The starting design is a 64-residue helical minibinder set against a HicB family antitoxin from a Gammaproteobacteria toxin-antitoxin system.

Target: MNESKFKTYMAAAEAVGGDYATGYHRGLRRHYHGEQFGTEAEHQQWLGLDGHRQDMGDGYRDGFEGRPPRGFHGNLGNLHAQGELPADTQMQIRLNSQLKAKFVKQAQREGMKLSAWVLKNLDAACD

Starting design: SPFDDEEDVIDLYEDAKVSYELYLEQNGLEDDPDADNIDSFLDFLKEFYTPEEYKVIKEYIESQ

Backbone model:
């Protein structure tokens, strides 16, 4: 998981809110940072949450596995293209015009500008 | 590093407070008057958190 995806998932979980977000944030930090974050005892504490703490446990398990938060759509490229990461360089690619037309059509179906669609998909491929 | 900026440290501290509340609940200590004692919280952190996390949280608390 890259830093952009991490911040996006953290923010999306905050929009869900409540106990789910609390658990999800801890789980995702552990997924992202690995061995530098928490102990096995603390991990088992969160994994075991159920009953009146079910939402917190569900959030933790989703975050620890690196899964998208509840209700999240796979539009990571949109946040990336909308300037959370400033566009400070460029990349030029030559491609067949029929292939470019396919990309344009797909971006339109998803309600996106072509550049945003391309960045979303290339960023996702780096996961 | 998971502790590169103050936002990460604040988030770590807030997560640790939730973990401590869960610990108190699991051990029947919610009503213990010592539960609100900072030393009890720090002792919990020594057991449940890594030495680096303990250090970072302790330094944050002392800076407040």
């Amino acid at each position: 998981m890259n830093e952009s995806k991490f911040k996006t998932y953290m923010a999306a979980a905050e929009a869900v809110g409540g106990d789910y977000a609390t658990g999800y944030h801890r789980g995702l930090r552990r997924h992202y940072h690995g061995e530098q974050f928490g102990t096995e005892a603390e991990h088992q504490q969160w994994l075991g949450l159920d009953g009146h703490r079910q939402d917190m446990g569900d959030g933790y398990r989703d975050g620890f596995e690196g899964r998208p938060p509840r209700g999240f759509h796979g539009n990571l490229g949109n946040l990336h293209a909308q300037g959370e990461l400033p566009a400070d360089t460029q990349m030029q690619i030559r491609l067949n015009s029929q292939l470019k037309a396919k990309f344009v059509k797909q971006a339109q179906r998803e309600g996106m500008k072509l550049s945003a669609w391309v960045l979303k998909n290339l960023d996702a491929a780096c996961d | 590093s998971p502790f590169d900026d103050e936002e990460d440290v604040i988030d770590l501290y807030e997560d640790a407070k939730v973990s401590y509340e869960l610990y108190l609940e699991q051990n029947g200590l919610e009503d213990d008057p010592d539960a609100d004692n900072i030393d009890s919280f720090l002792d919990f952190l020594k057991e449940f958190y890594t030495p680096e996390e303990y250090k970072v949280i302790k330094e944050y608390i002392e800076s407040q």

Along the binder's first helix, Val18 and Leu22 rest on a patch around the target's Trp46 and Met56, flanked by salt bridges to target Arg29 and Arg53. The stretch from the end of helix 2 into helix 3 covers the target's Phe37 to Glu42 region.

Every gain, loss or neutral result below is a computational estimate, as are the structures, and none is measured. Each design is compared with the template, meaning the best design so far, and a change is carried forward only if it improves on that.

## Design 1: Y49W

Binder Tyr49, in the loop after helix 2, lies against target Arg26 and Glu42 and hydrogen bonds to the latter. With tryptophan, the predicted effect is neutral. The larger ring keeps both neighbours but drops the hydrogen bond. Elsewhere, binder Phe48 loses packing while binder Glu21 gains a salt bridge to target Arg53, so gains and losses may cancel.

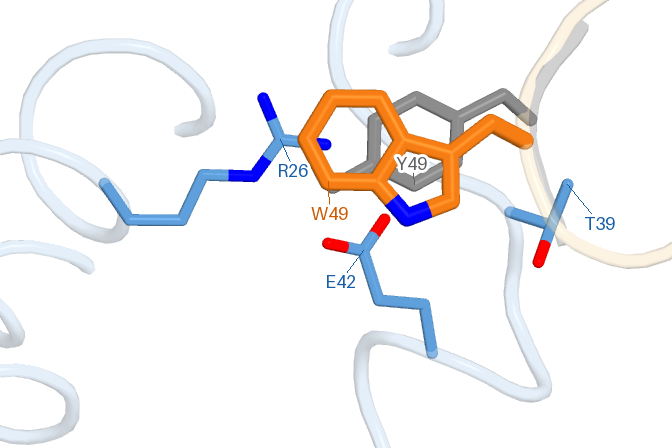
Y49W beside Arg26, Thr39 and Glu42, with the old side chain gray, the new one orange and target residues blue. The close-ups each come from a single predicted structure, whose polar contacts are dashed; the text counts only contacts that most of the models share.

## Design 2: T50I

Isoleucine replaces the binder's Thr50, which sits against target Gly38. This design is predicted to bind worse. Its placement is uncertain, but a larger nonpolar group may fit poorly beside the target's loop backbone.

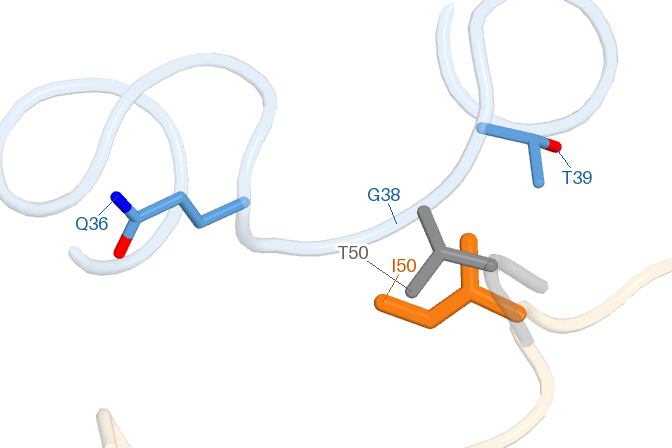
T50I with target Gln36, Gly38 and Thr39.

## Design 3: E53D

Glu53, in binder helix 3, forms a salt bridge with target Arg26, touches Phe37 and hydrogen bonds to the Gly38 backbone. Shortening it to aspartate is predicted to diminish binding. No reliable pose emerges, though with the charge unchanged, lost reach is a plausible cause.

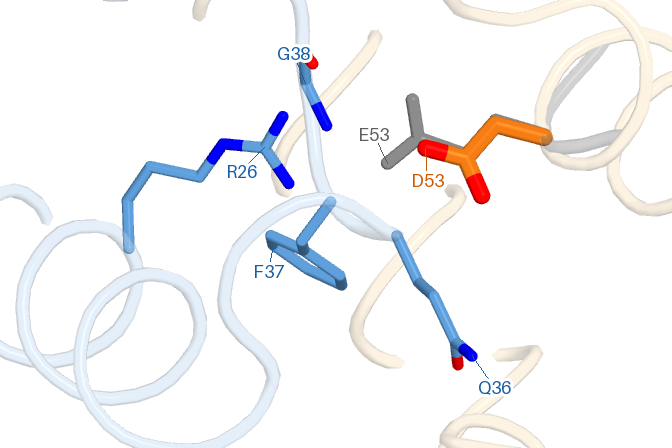
E53D laid onto the template's pose, with target Arg26, Gln36, Phe37 and Gly38.

## Design 4: V18I

This change adds a carbon to binder Val18, which nestles against target Thr22, Trp46 and Met56. Predicted binding stays about the same. Isoleucine meets the same residues, suggesting room for the extra bulk but little use for it.

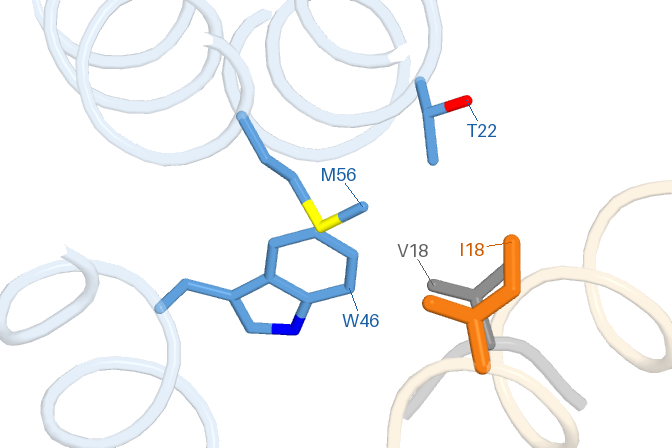
V18I among target Thr22, Trp46 and Met56.

## Design 5: Q26F

Gln26, in binder helix 1, only grazes target Gln45. Swapping in phenylalanine has a negative predicted effect. The ring cannot be placed with confidence, so contacts offer no explanation.

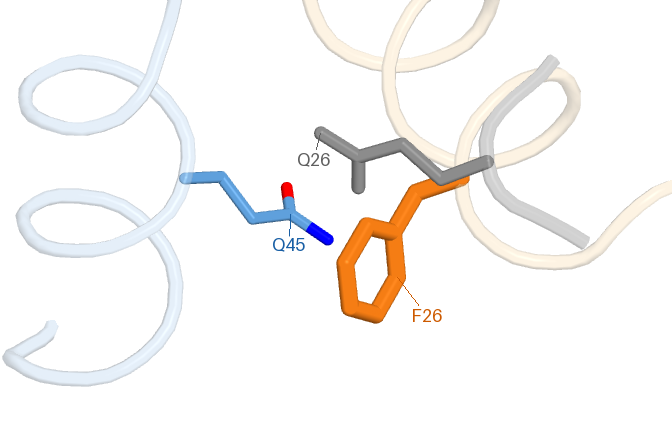
Q26F next to target Gln45.

## Design 6: L22T

Binder Leu22 lies among target Gln45, Trp46, Leu49, Arg53 and Met56. With threonine there, the design is predicted to bind worse. The new geometry is unresolved, but a small polar side chain probably covers this largely greasy patch poorly.

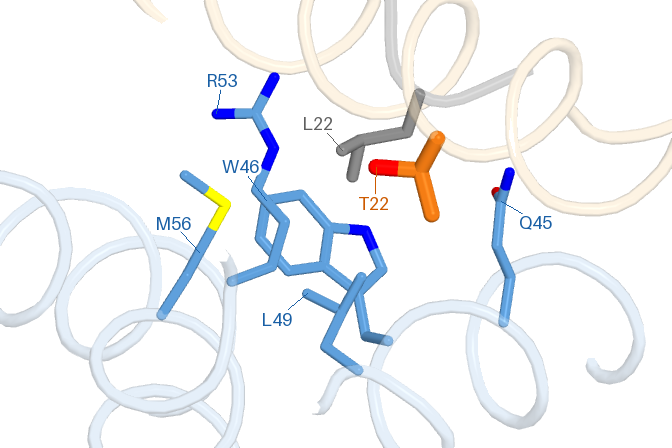
L22T with target Gln45, Trp46, Leu49, Arg53 and Met56.

## Design 7: F3W

Near the binder's N terminus, Phe3 brushes target Gln36 and Phe37. Enlarging it to tryptophan is predicted to diminish binding. Without a dependable model of the complex, the cause remains open.

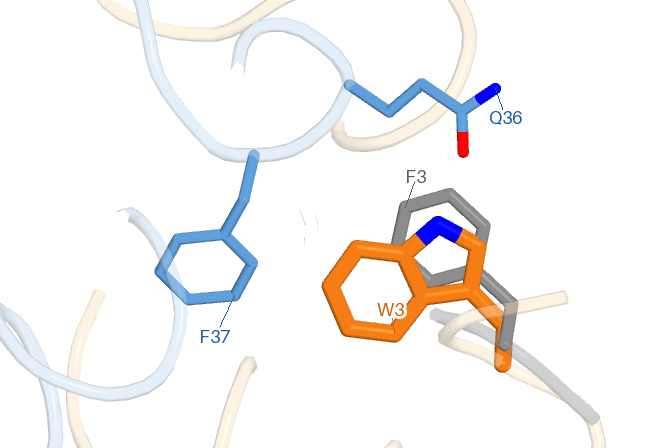
F3W near target Gln36 and Phe37.

## Design 8: Q26V

Valine now takes the place of binder Gln26, at the fringe of target Gln45. The predicted effect is negative, and the pose is uncertain. Like phenylalanine, valine removes a polar amide, which may be the shared problem.

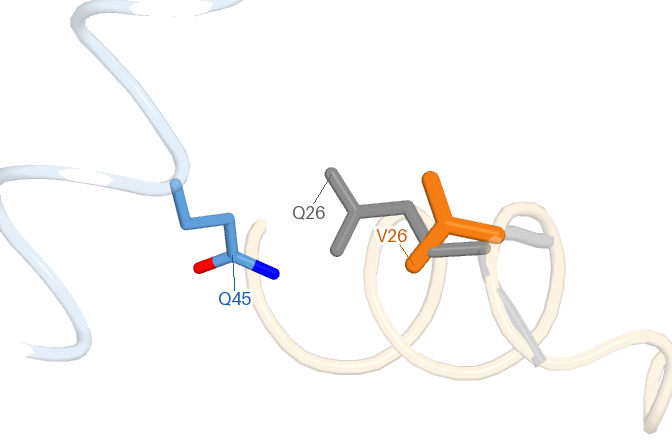
Q26V superimposed on the template's pose, with target Gln45.

## Design 9: E25I

Glu25, in binder helix 1, hydrogen bonds to target His52 and pairs with Arg53. The isoleucine version is predicted to bind worse. Its contacts cannot be read reliably, but a hydrocarbon side chain can make neither interaction, which likely explains the loss.

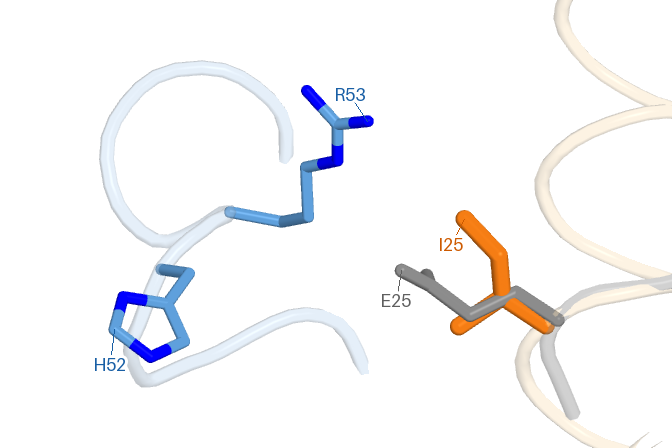
E25I with target His52 and Arg53.

## Design 10: Q26N

Binder Gln26, with its faint contact to target Gln45, becomes asparagine. The predicted effect is neutral. This pose is also doubtful, but the comparison with phenylalanine and valine suggests that polarity matters more here than length.

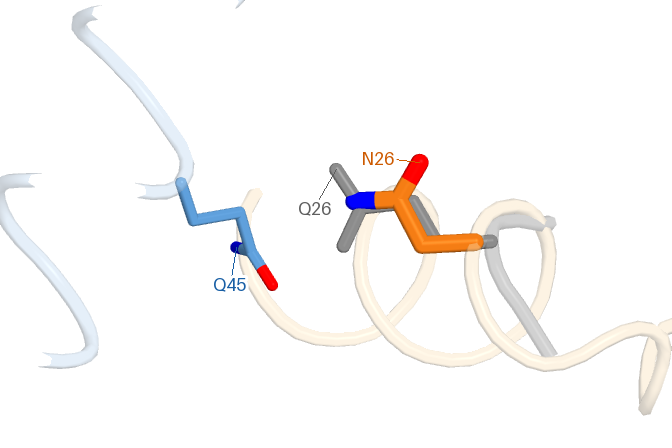
Q26N beside target Gln45.

## Design 11: L22I

Binder Leu22, on the patch around target Trp46, changes to its isomer isoleucine. This is predicted to boost binding, and the design becomes the template. Ile22 gives up target Met56 but keeps Gln45, Trp46, Leu49 and Arg53, while binder Ser19 now meets Trp46. Threonine branches at the same carbon, so the benefit probably needs nonpolar bulk as well as the altered shape.

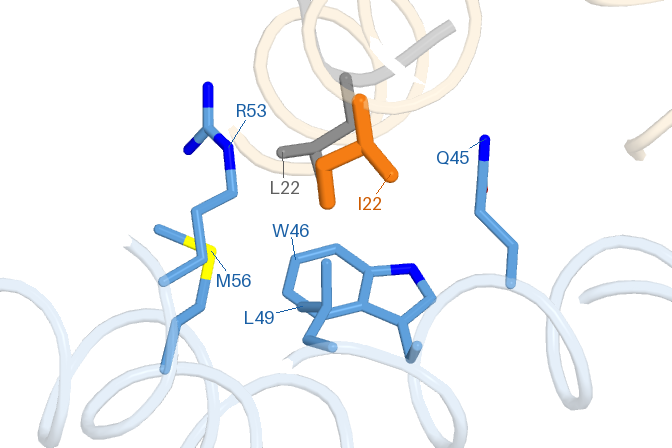
L22I among target Gln45, Trp46, Leu49, Arg53 and Met56.

## Design 12: F48M

Phe48, in binder helix 2, leans on target Ala41 and Glu42 while its backbone hydrogen bonds to Thr39. Methionine leaves predicted binding essentially unchanged. It preserves those contacts, although binder Tyr49 loses its hydrogen bond to Glu42. A flexible nonpolar chain can apparently stand in for the ring.

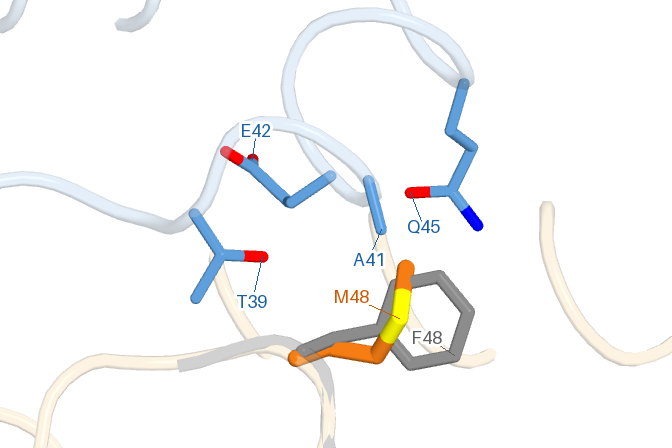
F48M with target Thr39, Ala41, Glu42 and Gln45.

## Design 13: S40A

Ser40, in binder helix 2, has no lasting contact with the target. Changing it to alanine has a neutral predicted effect. Alanine also stays clear of the interface. Binder Pro2 loses touch with target Gln36, and binder Tyr49 its hydrogen bond to Glu42, apparently at little cost.

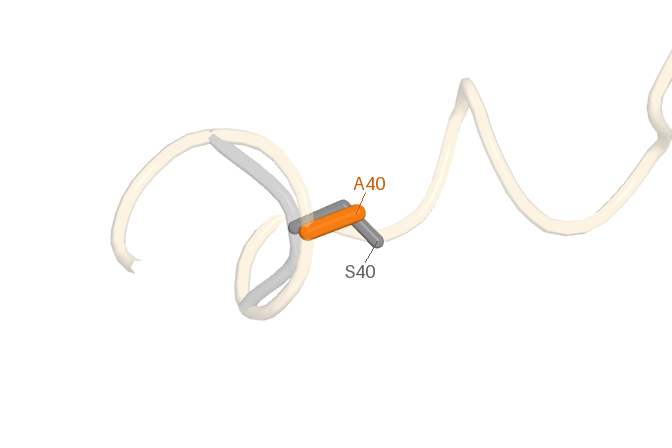
S40A, with no target residue near enough to show.

## Design 14: F44Y

This change adds a hydroxyl to Phe44 in binder helix 2, which scarcely reaches target Gln45. The design is predicted to bind better and becomes the template, retaining L22I. Tyr44 hydrogen bonds to Gln45, which likely outweighs the loss of the hydrogen bond between binder Tyr49 and target Glu42.

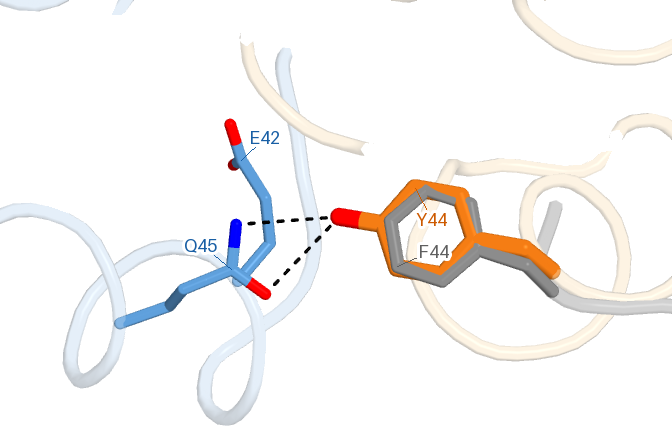
F44Y near target Glu42 and Gln45.

## Design 15: F48Q

Glutamine replaces binder Phe48, the partner of target Thr39, Ala41 and Glu42. The predicted effect is strongly negative. Some backbone hydrogen bonding to Thr39 survives, but the packing disappears, as does the salt bridge from binder Asp15 to target Arg29. Since methionine is tolerated, the site seems to need nonpolar character more than a ring.

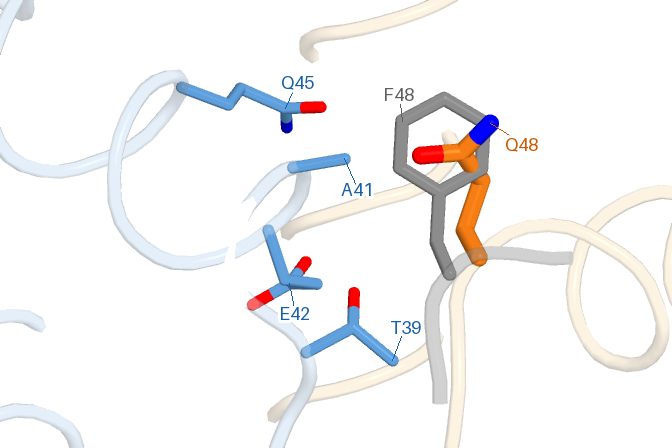
F48Q with target Thr39, Ala41, Glu42 and Gln45.

## Design 16: E53D

Aspartate is tried on the current template, where binder Glu53 still engages target Arg26, Phe37 and Gly38. The design is predicted to bind far worse. Again there is no trustworthy pose, but the result fits a need for glutamate's length.

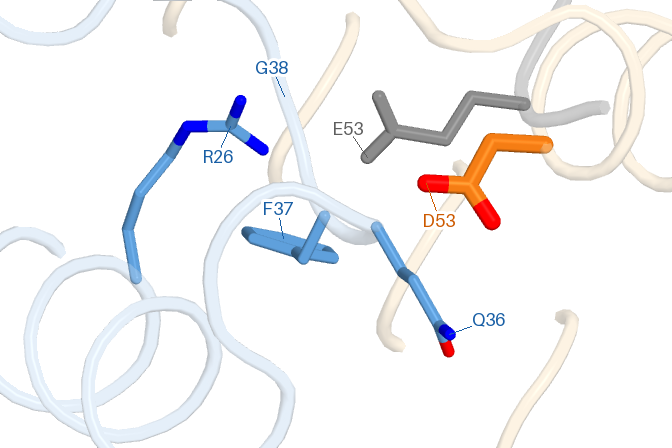
E53D with target Arg26, Gln36, Phe37 and Gly38.

## Design 17: E25T

Binder Glu25, paired with target His52 and Arg53, becomes threonine. This is predicted to diminish binding sharply. Thr25 loses the hydrogen bond and salt bridge and merely skims Arg53, which also parts from binder Ile22. As with isoleucine, the likely cause is losing a long, acidic side chain.

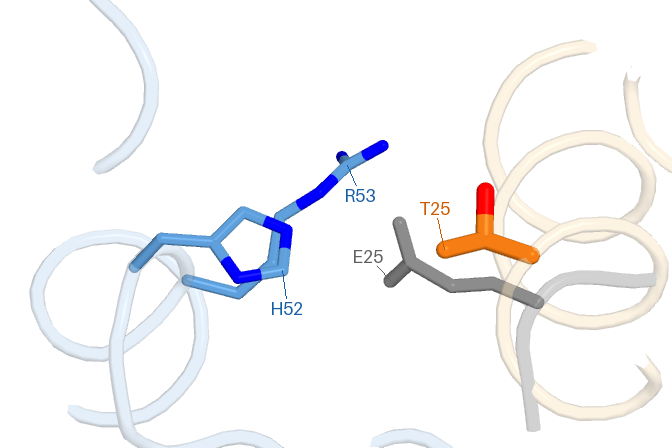
E25T beside target His52 and Arg53.

## Design 18: Y49M

Methionine replaces binder Tyr49, which in this template touches target Arg26 and Glu42 without a hydrogen bond. The predicted effect is strongly positive, and the change is kept. Met49 contacts only Glu42. Binder Ser19 trades its hydrogen bonding with target Gln45 for packing and a hydrogen bond with Glu42, and binder Thr50 reaches target Gln36. A slimmer, flexible side chain may let the surfaces settle in a way that tyrosine and tryptophan do not.

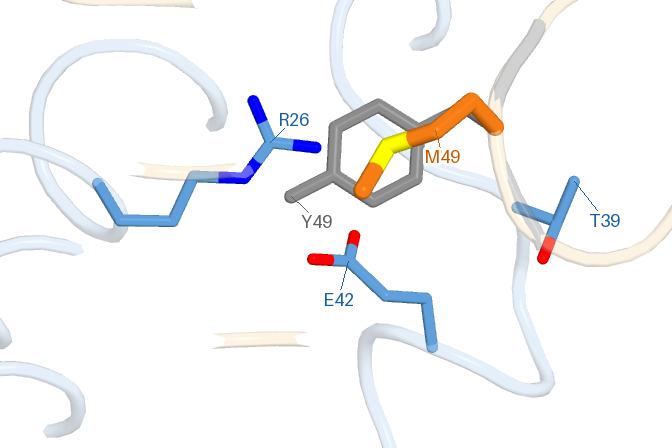
Y49M with target Arg26, Thr39 and Glu42.

## What the predictions favor

The best design combines L22I, F44Y and Y49M. It has a confidently modelled interface and is predicted to bind far better than the start.

Final design: SPFDDEEDVIDLYEDAKVSYEIYLEQNGLEDDPDADNIDSFLDYLKEFMTPEEYKVIKEYIESQ

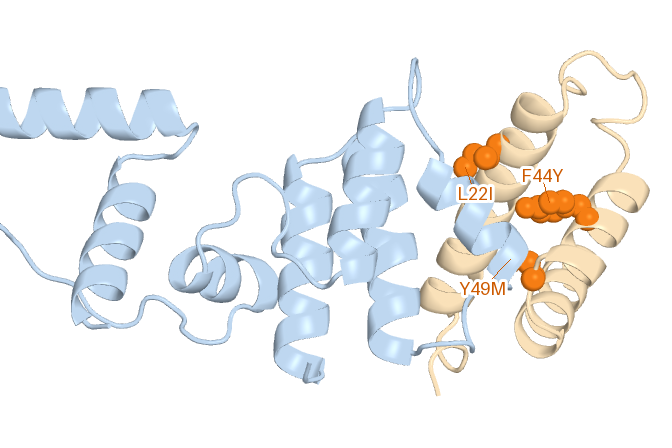
The final complex, with the target pale blue, the binder pale orange and side chains that differ from the start as orange spheres.

The predictions favor nonpolar packing on the target's Trp46 patch, with valine or isoleucine at binder position 18 and isoleucine at 22. Around target Ala41 and Glu42, they favor phenylalanine or methionine at binder position 48 and methionine at 49, while a tyrosine at 44 supplies a hydrogen bond to target Gln45.

Acidic binder residues surround this packing and meet the target's arginines: Asp11 and Asp15 face Arg29, Glu25 faces Arg53, and Glu53 faces Arg26. On the binder, the predictions argue against shortening Glu53, removing the charge at 25, putting polar side chains at 22 or 48, making 26 or 50 hydrophobic, or enlarging Phe3.